# Fitting a helical minibinder to RsfS

How do you cover a greasy patch without stranding the charges around it? That was the problem posed by the ribosomal silencing factor RsfS from Planctomycetota. Its strands and helices presented aromatic and aliphatic side chains, bordered by loops whose polar groups needed either water or a partner.

The target sequence: MIRTRSKGDPAAVRAFAVELAQACTLDKCTNVTVSDLRGISQVCDYIIIASGTSDRQMKSVAQALEDHGKKTGQPPFRSDRDTGTTWIVVDFVDVVVHLFEPDQRAYYDLESLWADGIAVDVPAPVRA

The starting binder, 64 residues long: SKLLRALKLAMQWLQWYIEDAEEDIEEAEEEGDEEDLEELEDELEEAEEELEAYEKQYEEAKRQ

In silico complex, binder last:
């Protein structure tokens, strides 16, 4: 099935981004950030950047994000673009998650391109 | 420089996005789903514009 950009409720897209960031934290990612790029980027509304701990853990996180999206009616557009274990992109069209090995995150400094974005506050996740 | 490395990675991400969008356009054409096709084509154009903007920034940064 083909998935396209949402034209719907902006508050729902923001909530989804927060949920994904919380899922990253629950799955042991660190330094999880969410940037609001509305008005800056034409290809997404929110970008999430998170530091993983290992190749295996990052693949597990990517799978968990995909499962969350599927359960909430927002399956990923693409999820397996990586460069041999150090950078994984999970793309939900309106929200894009970049998972990095920490040294590669610092080396590429991709998040600096979006310094003009608005930081989104992410409440600590609550487990049942 | 860090700027050049960041731009290169952003361009790589957009290139993957464009490739995936082109695959979905192909699927929409095969299924005869004209509404999705029009939306995907608009999204592809927006991604190409953003990629071009990063490419311009990259060339400008190289000239520094």

Every structure here was computed rather than measured, and every effect on binding was a judgment drawn from how a model rated the predicted interface. Each variant was built on the working design, meaning the best one up to that point.

## E43M

Replacing the binder's E43, in helix 2, with methionine was predicted to stabilize the complex greatly. The glutamate had rested against target T4 and R5, hydrogen-bonding to the latter's backbone. Methionine gave up that bond, kept both neighbours and reached target V93, so added nonpolar contact may have repaid the loss. Binder W13 also gained a hydrogen bond to target D91. E43M was carried forward.

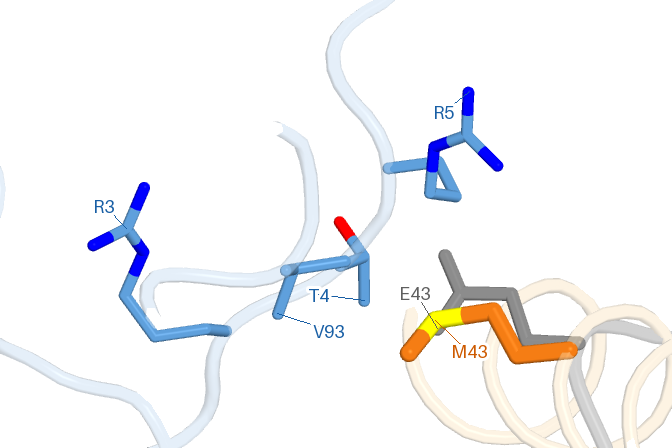
E43M beside target R3, T4, R5 and V93, with the old side chain gray, the new one orange and target residues blue. Here and below, any dashes link polar atoms that lie close in one sampled model; the description keeps to bonds found in a majority of the models.

## E46K and E50R

Together, E46K and E50R were expected to reduce affinity sharply. Binder E46 had touched target Q42, while binder E50 hydrogen-bonded to target S41 and the Q42 backbone. The variant could not be placed reliably, leaving no new contacts to interpret. Losing hydrogen-bond acceptors was a plausible cause, but neither edit could be blamed alone. Both were dropped.

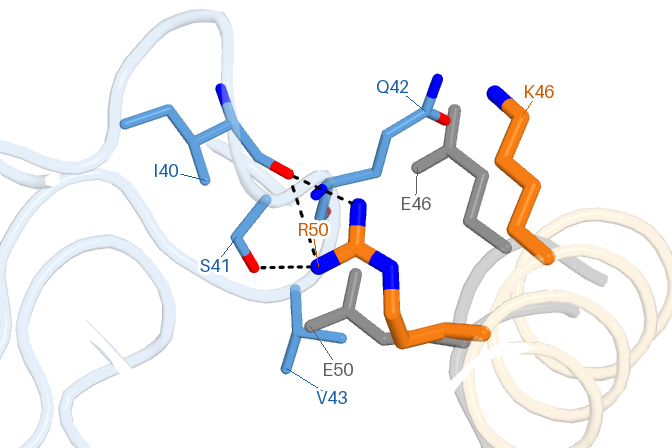
E46K and E50R with target I40, S41, Q42 and V43.

## A6P

A6P, early in binder helix 1, was predicted to stabilize the complex. Alanine had touched target L113 and shared a backbone hydrogen bond with target Y108. Proline, which has no amide hydrogen to donate, instead nestled against target Y108, D109 and L110. Helices often tolerate proline near their start, and its compact ring probably suited this surface. It joined E43M in the working design.

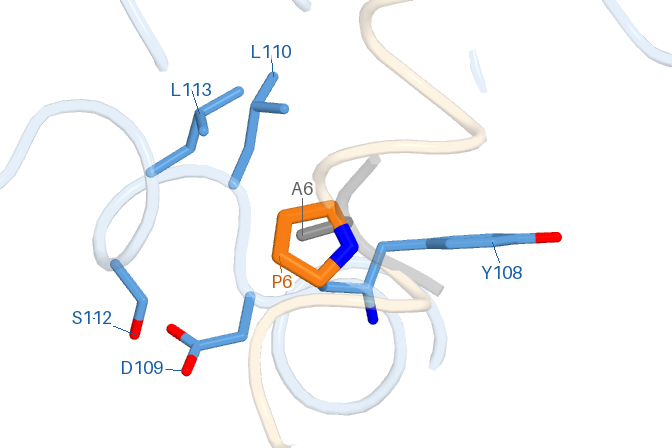
A6P among target Y108, D109, L110, S112 and L113.

## M43N

With M43N, affinity was expected to fall steeply. Where the binder's methionine had lain against target T4, R5 and V93, asparagine only grazed target R3, T4 and R5. It was presumably too short and polar to replace that packing, and methionine stayed.

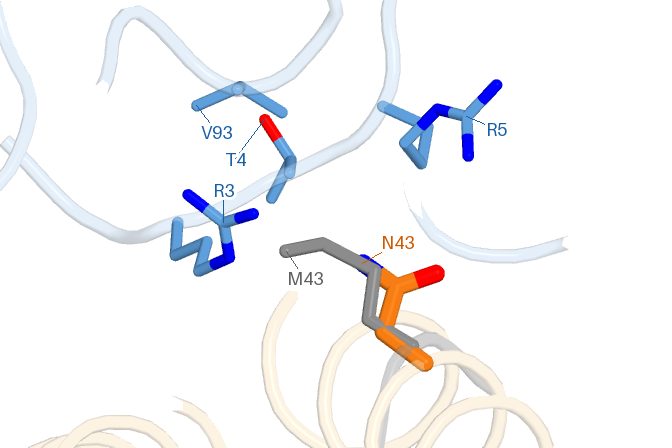
M43N near target R3, T4, R5 and V93.

## Y17W

The helix 1 edit Y17W was predicted to destabilize the complex. Tryptophan kept tyrosine's contacts with target V43 and F77 and even added a hydrogen bond to target D91. Those local contacts did not explain the result, although binder L40 lost touch with target T4 elsewhere. The edit was set aside.

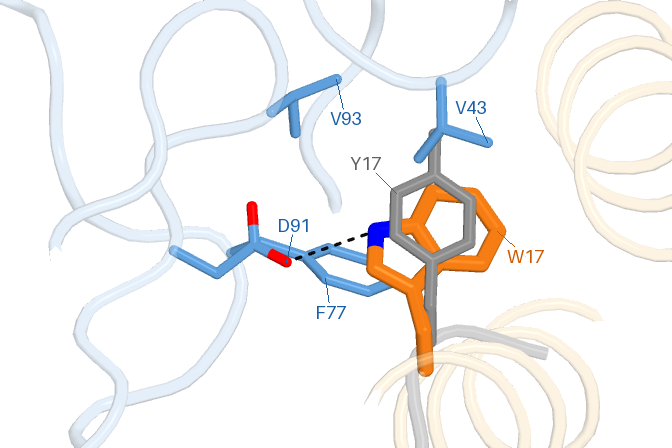
Y17W with target V43, F77, D91 and V93.

## P6R

P6R was expected to reduce affinity. The binder's arginine formed a salt bridge and a backbone hydrogen bond with target D109 and reached target S112 and L113, but lost proline's contact with target Y108. Perhaps these polar bonds could not pay for desolvating and ordering a long, flexible side chain. The working design kept proline.

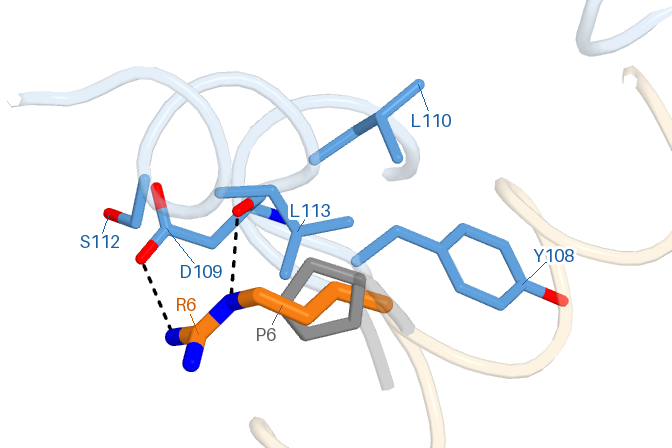
P6R beside target Y108, D109, L110, S112 and L113.

## E50Y

A large destabilization was predicted for E50Y. Like the binder's glutamate, tyrosine touched target S41 and V43 and bonded to the backbone of target Q42, but the hydrogen bond to S41 disappeared. A carboxylate, with two accepting oxygens, probably matched this loop better than a bulky phenol. Glutamate remained.

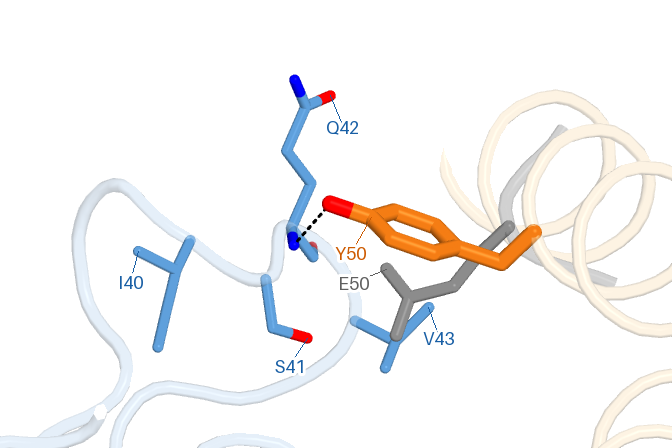
E50Y against target I40, S41, Q42 and V43.

## L14M and Y54S

Pairing L14M with Y54S was predicted to destabilize the complex severely. At binder position 14, methionine preserved leucine's contact with target V43. Binder Y54 had leaned on target L113 and hydrogen-bonded to target W114, whereas serine found no lasting partner. That cast suspicion on Y54S, though the pair could not settle the matter. Neither edit was kept.

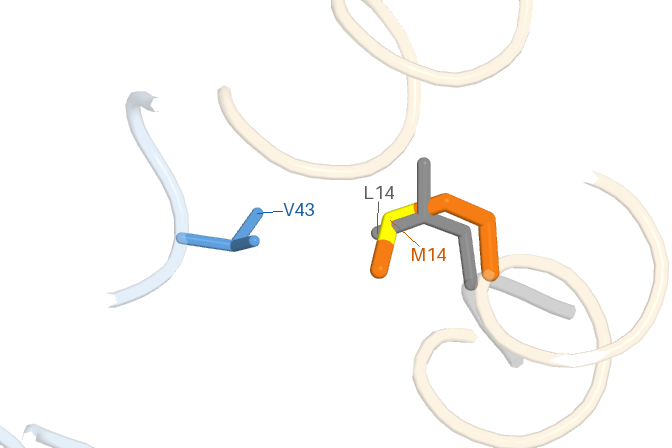
L14M next to target V43.

## Y54L

Y54L alone was expected to reduce affinity greatly. Leucine, like serine, made no persistent contact, abandoning target L113 and W114. Hydrophobicity was apparently not enough here: the binder seemed to need tyrosine's reach, its hydroxyl, or both. Tyrosine was retained.

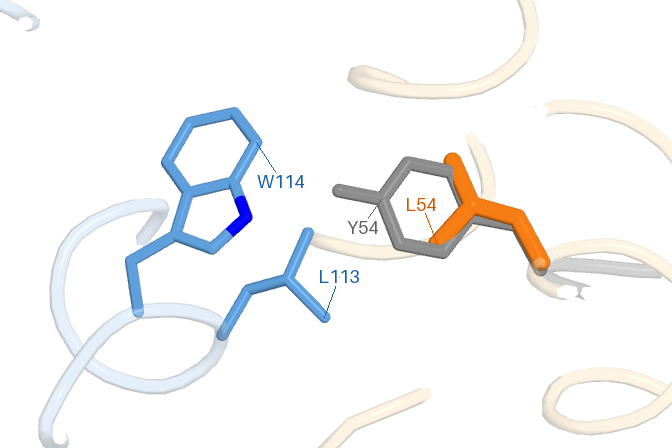
Y54L with target L113 and W114.

## W13L

The binder edit W13L was predicted to destabilize the complex strongly. Tryptophan had spanned target V43, W87 and V96 while hydrogen-bonding to target D91. Leucine touched only target W87 and H98. The smaller side chain likely covered too little of the strand surface, and it had no donor to replace the indole NH. The edit was discarded.

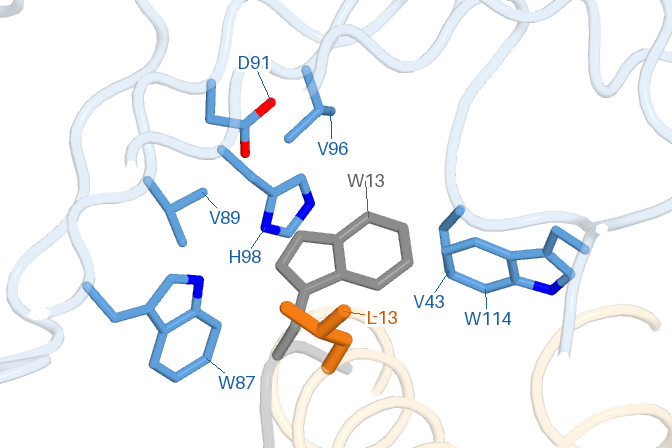
W13L among target V43, W87, V89, D91, V96, H98 and W114.

## E50L

Lower affinity was expected from E50L. The binder's leucine held on to target V43 but lost both of glutamate's hydrogen bonds, to target S41 and the Q42 backbone. This again suggested a loop that favored acceptors, though the contacts did not explain why leucine cost less than tyrosine. The working design was unchanged.

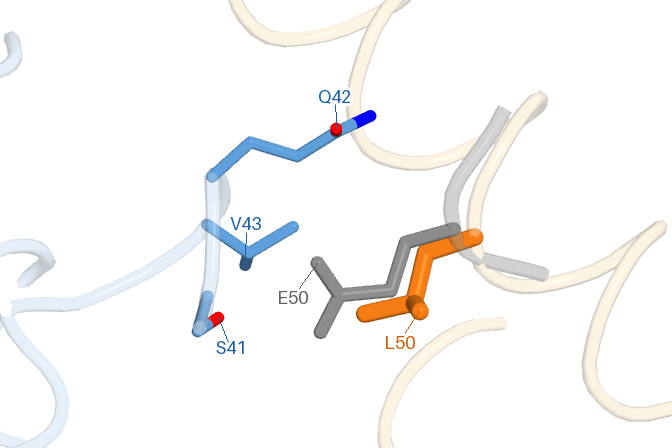
E50L beside target S41, Q42 and V43.

## M43E and E46Q

Combining M43E with E46Q was predicted to destabilize the complex substantially. Binder E43 recovered its bond to the backbone of target R5 but lost target V93. Binder Q46 still touched target Q42, without the earlier backbone hydrogen bond. Undoing E43M plausibly explained much of the loss, although E46Q may have contributed. Both were left behind.

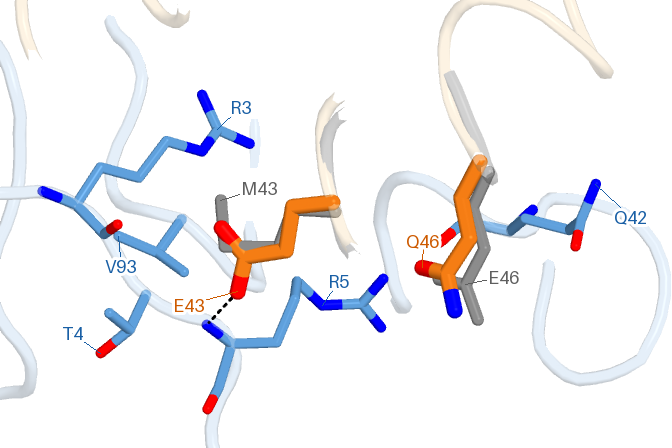
M43E and E46Q with target R3, T4, R5, Q42 and V93.

## W16E

For W16E, the expectation was a large drop in affinity. The binder's tryptophan had lain against target R81, D82 and W87. Glutamate instead formed salt bridges with target R3 and R78, and the binder shifted, parting its L9 from target F100 and its R5 from target Y107. The new charge pairs may have drawn helix 1 away from a better seat. The edit was not adopted.

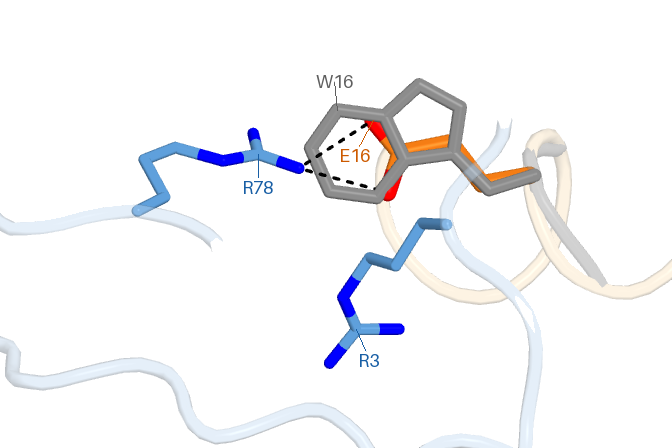
W16E with target R3 and R78, the old binder overlaid on the new pose.

## L40M

L40M, in binder helix 2, was predicted to destabilize the complex. Leucine had touched target I2 and T4, while methionine reached only I2. Binder D24 and E27 also lost their contacts with that isoleucine, suggesting a looser fit around the target's N-terminus. Leucine stayed.

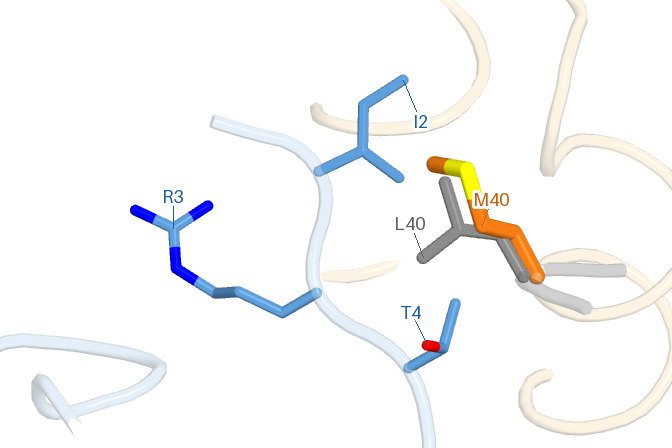
L40M near target I2, R3 and T4.

## E27T and M43I

The variant carrying E27T and M43I was expected to reduce affinity. Binder T27 touched target I2, as glutamate had. Binder I43 kept target R5 but lost T4 and V93. Branched isoleucine may have lacked methionine's reach, but its effect could not be separated from that of E27T. Neither went forward.

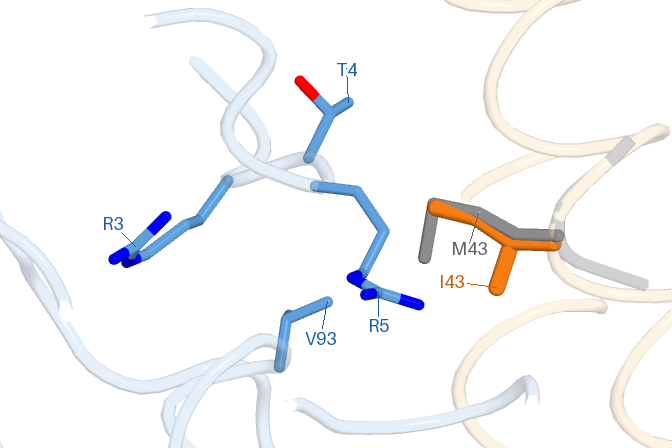
M43I beside target R3, T4, R5 and V93.

## W16R and Y17K

W16R and Y17K together were expected to enhance affinity. Binder R16 surrendered tryptophan's packing against target R81, D82 and W87 and merely brushed target T83. Binder K17 traded tyrosine's contacts with target V43 and F77 for a salt bridge to target D91. Meanwhile, binder W13 lost its bond to D91 and gained contacts with target V89 and H98. The charge pair and repacking may have outweighed the lost aromatic contacts, but neither edit earned the credit alone. Both entered the working design.

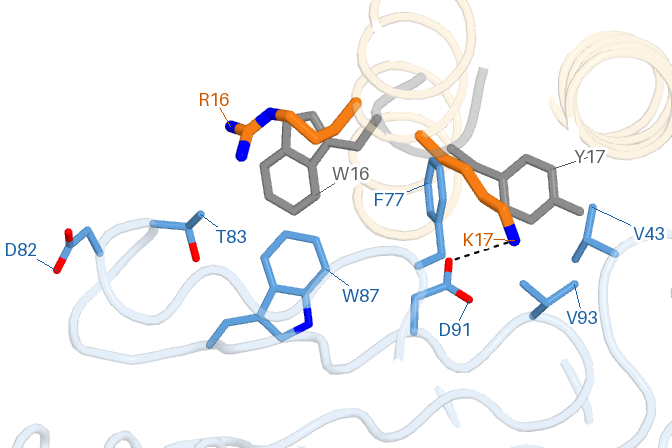
W16R and Y17K among target V43, F77, D82, T83, W87, D91 and V93.

## E43M, A6P, W16R and Y17K together

The best design overall carried these four edits. Its interface was modelled with confidence, and its complex was predicted to be far more stable than the starting one.

Its sequence: SKLLRPLKLAMQWLQRKIEDAEEDIEEAEEEGDEEDLEELEDMLEEAEEELEAYEKQYEEAKRQ

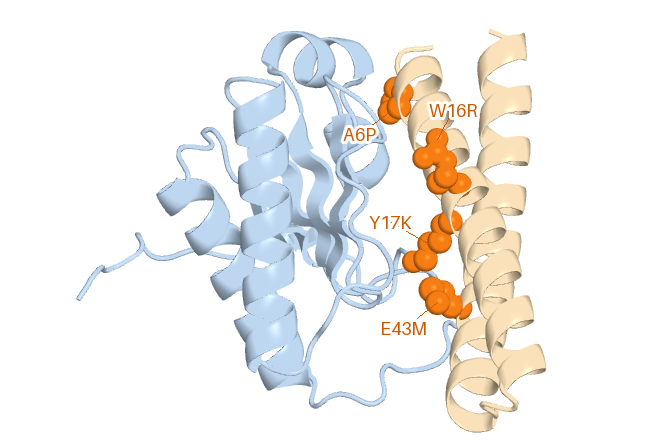
The whole final complex, with the target pale blue, the binder pale orange and side chains that differ from the start as orange spheres.

So what did RsfS want from a binder? Along helix 1, the predictions favored a compact proline at position 6, against target Y108 to L110, and a broad tryptophan at 13, over the target's strands. Binder L7, L9 and L14 added nonpolar packing, and binder D20 and D24 paired with target R78, though none of these was tested alone. Basic residues at 16 and 17 were favored as a pair, with the lysine meeting target D91.

Along helix 2, the predictions favored glutamate at 50 for the target's S41 and Q42, and tyrosine at 54 for its L113 and W114. Position 43 did best with long, nonpolar methionine, although its partner in the final model had become target F77.

The changes to avoid, by these predictions, were smaller side chains at binder positions 13 and 54, polar ones at 43, an acid at 16 and loss of the carboxylate at 50. Extra polar bonds were no guarantee either: P6R, Y17W and W16E each made new ones, and each was expected to reduce affinity.